A histidine sits in a loop near the start of alpha-ribazole phosphatase, right beside an arginine. The pair belongs to a binding site that also offers tryptophans, phenylalanines and charged residues to a 78-residue minibinder.

The target: MALIFLRHTEPTGASGLCYGRTDLPLIDTYHADFTHLANTLPPIERIVSSPLSRCHLLAASIANTRNIPLTTNPDLIEMDFGKWEGVPWNDLPRHELDQWADDFNNARPHGGESVAQLATRVRRALDNTTAEPTLWVSHMGVYRAAAWHLGHDDPWNAKLDFGTFRELA

The starting binder: MKLEDVEFPLPGPVNQYKFLRMLEIRGVEFVSLEEVKEFLEKAGIPYTEKEAENIYEIFKDFTVEELLETFLKRQFNS

Predicted complex (target, then binder):
Amino acid sequence: MALIFLRHTEPTGASGLCYGRTDLPLIDTYHADFTHLANTLPPIERIVSSPLSRCHLLAASIANTRNIPLTTNPDLIEMDFGKWEGVPWNDLPRHELDQWADDFNNARPHGGESVAQLATRVRRALDNTTAEPTLWVSHMGVYRAAAWHLGHDDPWNAKLDFGTFRELA
Amino acid sequence: MKLEDVEFPLPGPVNQYKFLRMLEIRGVEFVSLEEVKEFLEKAGIPYTEKEAENIYEIFKDFTVEELLETFLKRQFNS
């Protein structure tokens, strides 16, 4: 099974901001990025995208250029950060970040999703993946959860730049 | 070395956060590599000799505030 993960391109106004389910628009230069990605991705037979526009716009462009099927899967949405959404990371209450660090898998100081809840829905998305070469277009938190399930080293510290892709499996 | 190029050399985001957060709380300035090691040991954070050396070198150039701010922006960016 070949699974390629593509992280969405840069959203506007997102630098240093906590966002998960908040549907931020992309920066104005995204068209060139989409064209480049559609031309450089390895062979894929289908695309599964987060429904959030920063992922879905990219996925739809690739699907149209390569004439391949696209579906959306809500299990590929970024972690719900609850009341932290729209707050700069540096302005978050330190005691809430401390709570998260003290119980990384289960704490929900923001009232949104725990890491364990994210990991469960990403497992479901992995279990539903077919044998055909597949592209996921999704978010950094989903990449890390998938890497964790797949046994990658140091998965919660994994890094992938905006608008770049990597083979997961 | 530029701040945007700094990669804090501890495995996993929890250890990185806890180390920087404990330094923020205590207001610690390291005057030696041995102080870095002592603090990591007190925090219960596993480390290699090379990681401790790299941490010590980073703190010659950057404050805890700068490092924590950069960590939060980079590590949890969606």

All structures and binding effects described here are inferred by computation, not observed in experiments.

The binder's first helix lies against the target's L97, D98 and A101, and its fourth helix passes N90. Its tail then reaches past W89 and W100 to that arginine and histidine, R7 and H8. Each mutant is compared with the baseline, the best design so far.

## Position 77, in the tail

N77E is expected to help. Asparagine hydrogen-bonds to the target's Y19 and, through its backbone, to R7. The longer glutamate keeps the R7 bond and packs against Y19 and F162. The binder's S78 also gains bonds to H8 and R54, though it loses one to Y19's backbone. The tail seems better seated, and this mutant becomes the baseline.

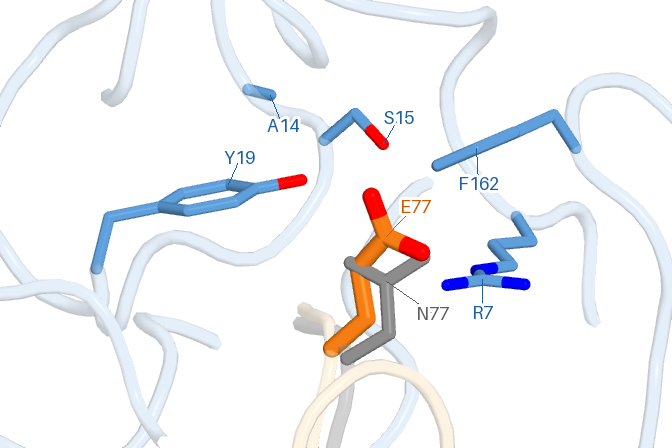
N77E with the target's R7, Y19 and F162, showing the old side chain in gray, the new one in orange and target residues in blue. Throughout, dashed lines are the polar contacts of just the one model drawn; a bond that most other predictions lack is treated as absent in the text.

## Position 11, before the first helix

P11K makes no appreciable difference to the ranking. Proline only grazes the target's D154, whereas lysine packs against it and forms a salt bridge with D153. A positive charge suits this acidic loop, but the baseline keeps proline.

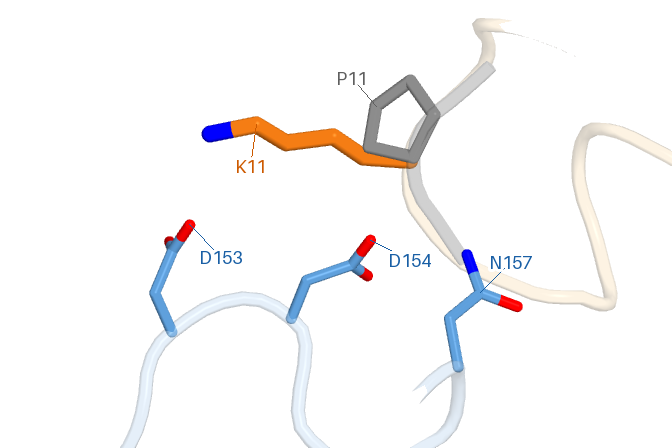
P11K beside the target's D153, D154 and N157.

## Position 10, in the same loop

The calculation disfavors L10M. Leucine brushes the target's N157, while methionine finds no lasting contact, and the binder's Q16 loses its hydrogen bond to N157. Branched leucine may hold this loop in place better.

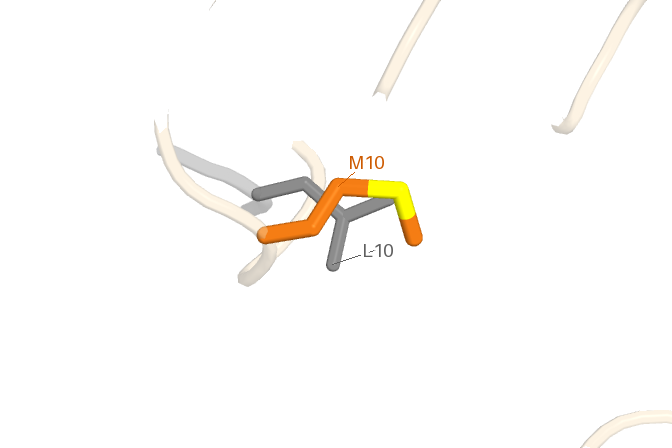
L10M, with no target residue close enough to draw.

## Position 14, on the first helix

V14A is predicted to be tolerated. Alanine packs against the target's A101 and F104 just as valine does, amid a mix of gains and losses elsewhere. A small nonpolar group appears sufficient, but with no clear benefit, valine stays.

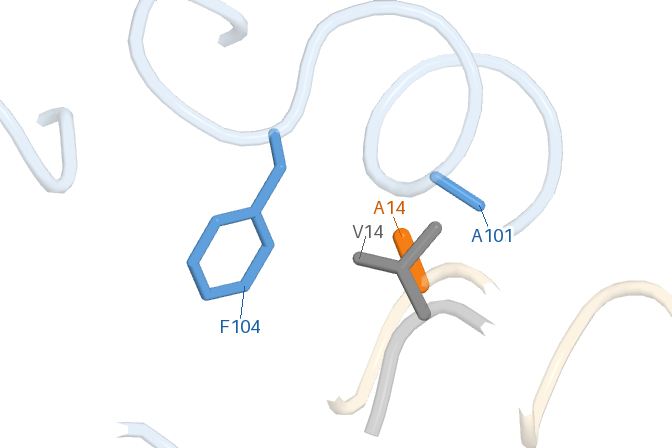
V14A against the target's A101 and F104.

## Position 65, on the fourth helix

With E65K, the modelled interface improves. Neither side chain makes steady contact with the target. Elsewhere, the target's N157 trades a hydrogen bond with the binder's Q16 for one with L10's backbone. These contacts do not clearly explain the gain, which may be indirect. The baseline now carries N77E and E65K.

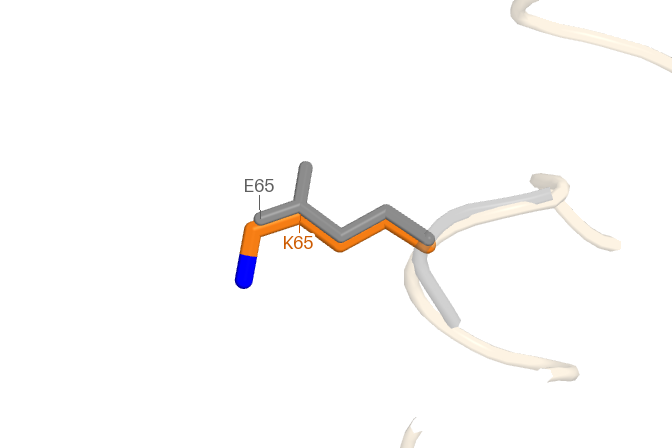
E65K, with no target residue near enough to show.

## Position 73, near the tail

K73E ranks about level with the baseline. Glutamate packs against the target's G16 as lysine does, and adds a hydrogen bond to N90. The sign of the charge seems to matter little, and lysine is retained.

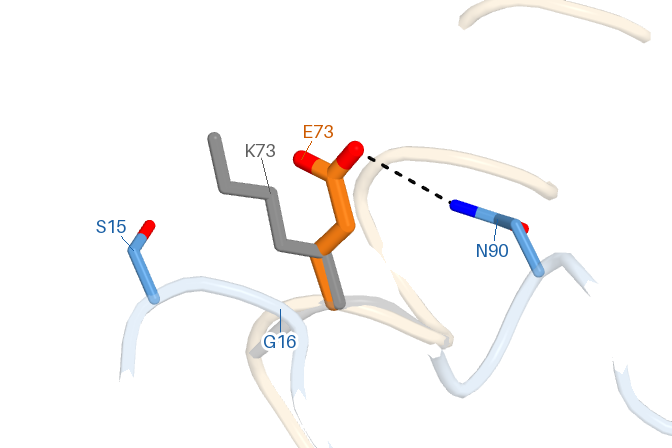
K73E near the target's S15, G16 and N90.

## Position 18, on the first helix

K18Y is expected to hurt. In the baseline, lysine rests on the target's A101 and forms a salt bridge with D102. Tyrosine keeps the packing and hydrogen-bonds to D102's side chain and backbone. These neutral bonds may be a poor substitute for the charge pair, though contacts also shift elsewhere.

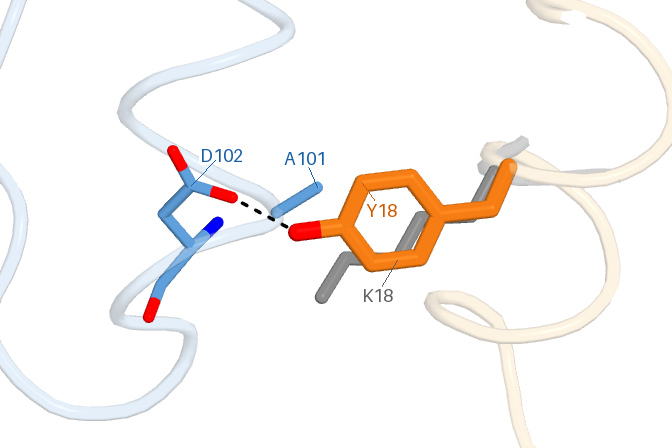
K18Y alongside the target's A101 and D102.

## Position 24, further along the helix

E24D leaves the ranking essentially unchanged. Glutamate forms a salt bridge with the target's R94, which the shorter aspartate does not sustain. That bridge apparently contributes little, although the baseline keeps it.

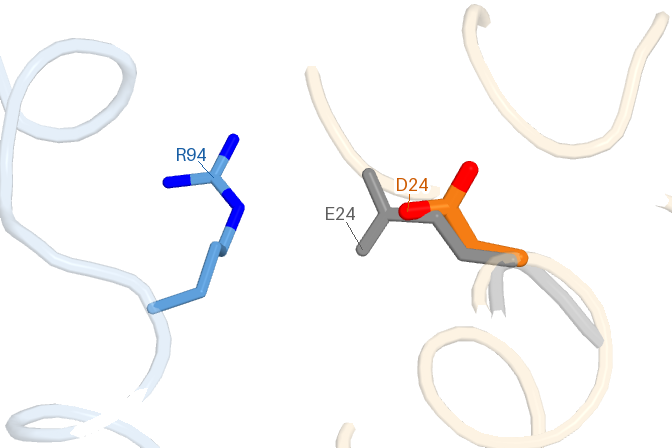
E24D and the target's R94.

## Position 21, one turn back

R21E is predicted to be severely damaging. Arginine packs against the target's R94 and D98 and forms a salt bridge with D98, despite the like charge of R94. Glutamate gives up these contacts and puts a negative charge beside D98. Both the lost contacts and the repulsion probably contribute.

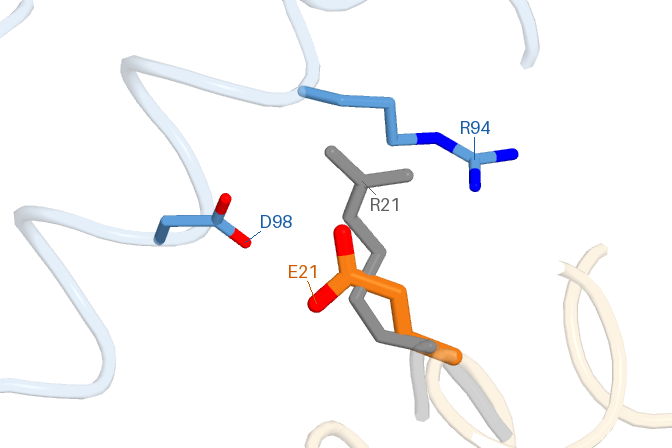
R21E with the target's R94 and D98.

## Position 73 again

With K73G, the modelled interface deteriorates sharply. Lysine's packing on the target's G16 gives way to glancing contact with G16, W89 and N90. Since glutamate is tolerated, the likely need is a side chain that fills the space and supports the helix, and glycine does neither.

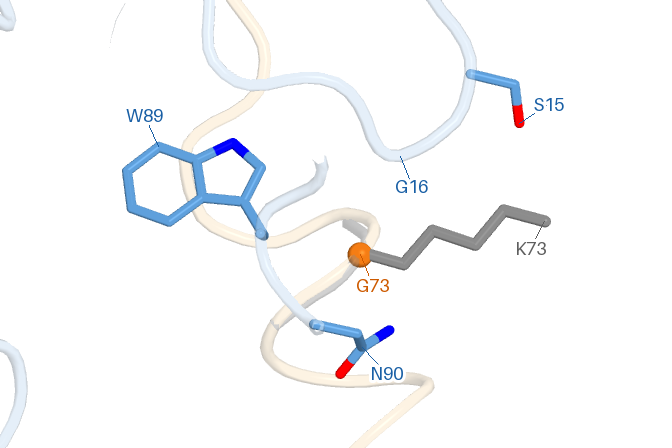
K73G near the target's S15, G16, W89 and N90.

## Position 76, at the start of the tail

F76V ranks worse. Phenylalanine packs among the target's aromatic W89, W100 and F104. Valine instead contacts the target's C18, F81 and L92 and makes a backbone hydrogen bond with Y19, while the binder's K18 loses its salt bridge. The new contacts apparently cannot replace a broad ring among other rings.

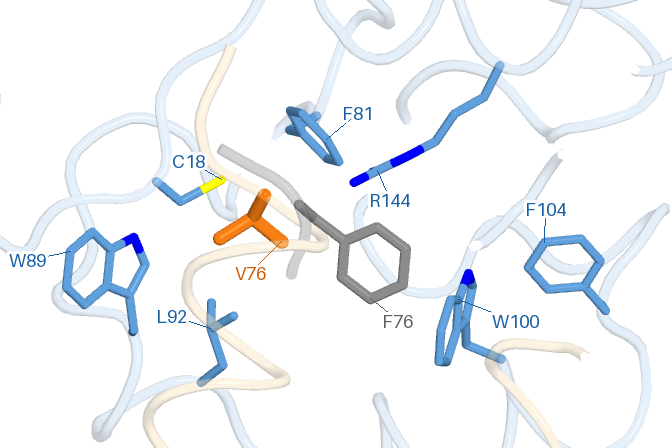
F76V among the target's C18, F81, W89, L92, W100 and F104.

## Position 13, at the head of the first helix

P13Y is strongly disfavored by the calculation. Proline lies against the target's W156, and tyrosine touches both W156 and F104. However, the binder's L10 loses its bond to N157, F76 leaves F104, and E77 loses a hydrogen bond to Y19. The bulky ring may disturb its neighbors, and proline's rigidity may be missed.

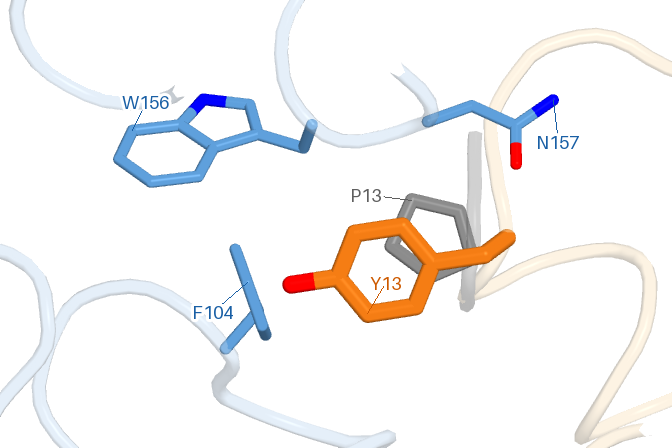
P13Y beside the target's F104, W156 and N157.

## Position 11 again

P11A is expected to hurt. Proline lightly touches the target's D154 and N157, and alanine brushes only D154. The binder also loses the bond from L10 to N157 and the salt bridge from K18 to D102. Perhaps removing proline loosens the loop, a cost that lysine offsets with new contacts and alanine cannot.

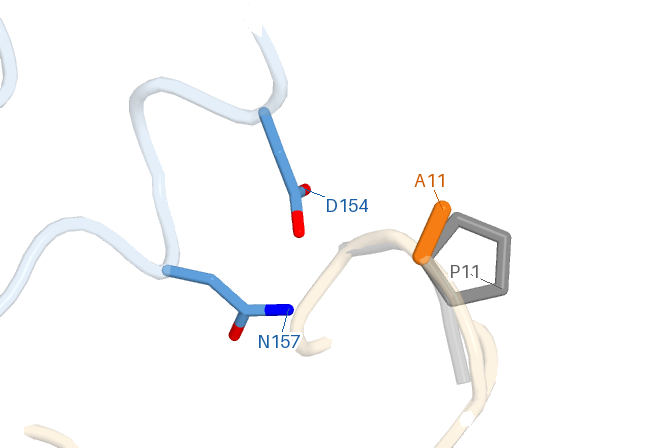
P11A near the target's D154 and N157.

## Position 69, on the fourth helix

The modelled interface deteriorates with E69M. Methionine still packs against the target's N90, but the backbone hydrogen bond made by glutamate disappears. The binder's Q75 also loses its bonds to R144 and W156. Despite gains elsewhere, including a salt bridge from the binder's E7 to K159, the helix may sit less well.

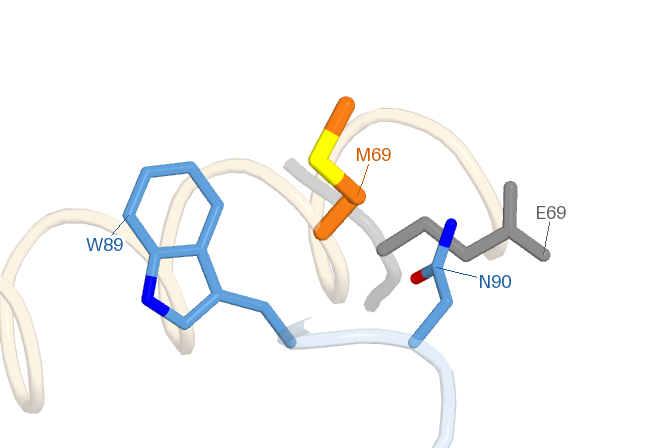
E69M next to the target's W89 and N90.

## Position 76 again

F76I ranks below the baseline. Isoleucine keeps contact with the target's W89 and picks up C18, F81 and W84, but loses W100 and F104. As with valine, a branched aliphatic side chain seems unable to span the aromatic cluster.

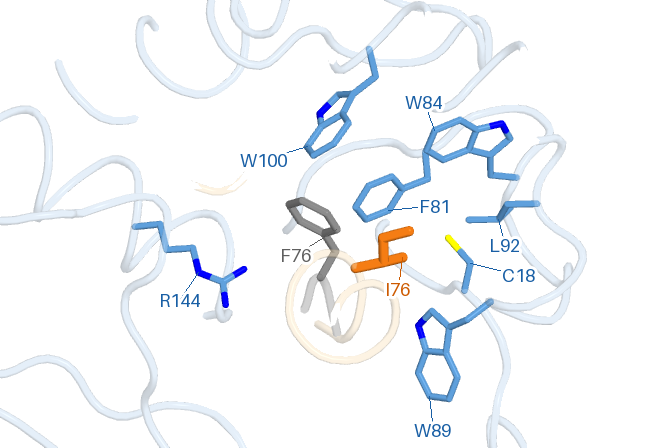
F76I among the target's C18, F81, W84, W89 and W100.

## Position 21 again

R21Q ranks far worse. Glutamine hydrogen-bonds to the target's D98, but arginine's salt bridge and its packing on R94 and D98 are gone. Because glutamine is neutral, repulsion alone cannot explain the results at this position. Arginine's charge and reach are probably both valuable.

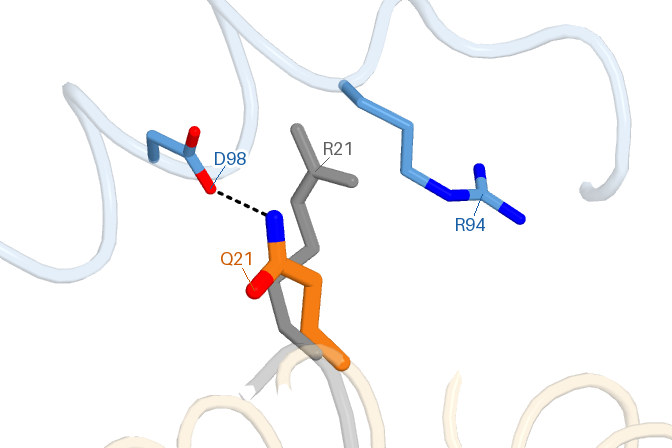
R21Q with the target's R94 and D98.

## What the target wants

The best design carries N77E and E65K. It ranks far better than the starting binder, and its interface is predicted with confidence.

The final binder: MKLEDVEFPLPGPVNQYKFLRMLEIRGVEFVSLEEVKEFLEKAGIPYTEKEAENIYEIFKDFTVKELLETFLKRQFES

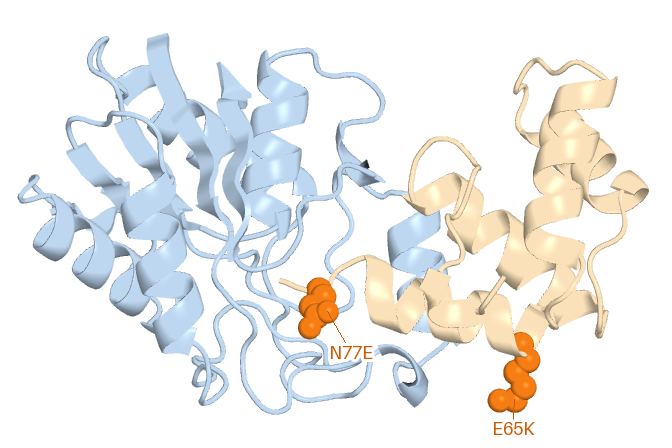
The whole final complex, with the target in pale blue, the binder in pale orange and the side chains that differ from the start as orange spheres.

On the binder's first helix, the predictions favor arginine at 21 and lysine at 18, paired with the target's D98 and D102. They also favor compact proline at 13 against W156. A small nonpolar side chain suffices at 14, and the salt bridge at 24 appears dispensable. In the preceding loop, leucine is preferred at 10, and proline or lysine at 11.

At the binder's other end, the calculation favors phenylalanine at 76 among the target's W89, W100 and F104, and glutamate at 77 against Y19 and F162. These lead into the binder's S78, which hydrogen-bonds to R7, H8, R54 and H139 but is not itself varied. Glutamate is preferred to methionine at 69, position 73 accepts a long side chain of either charge, and lysine is favored at 65 for reasons the contacts leave unclear.

The replacements predicted to be most damaging, and so the ones to avoid, remove the positive charge at 21, put glycine at 73 or place a bulky ring at 13.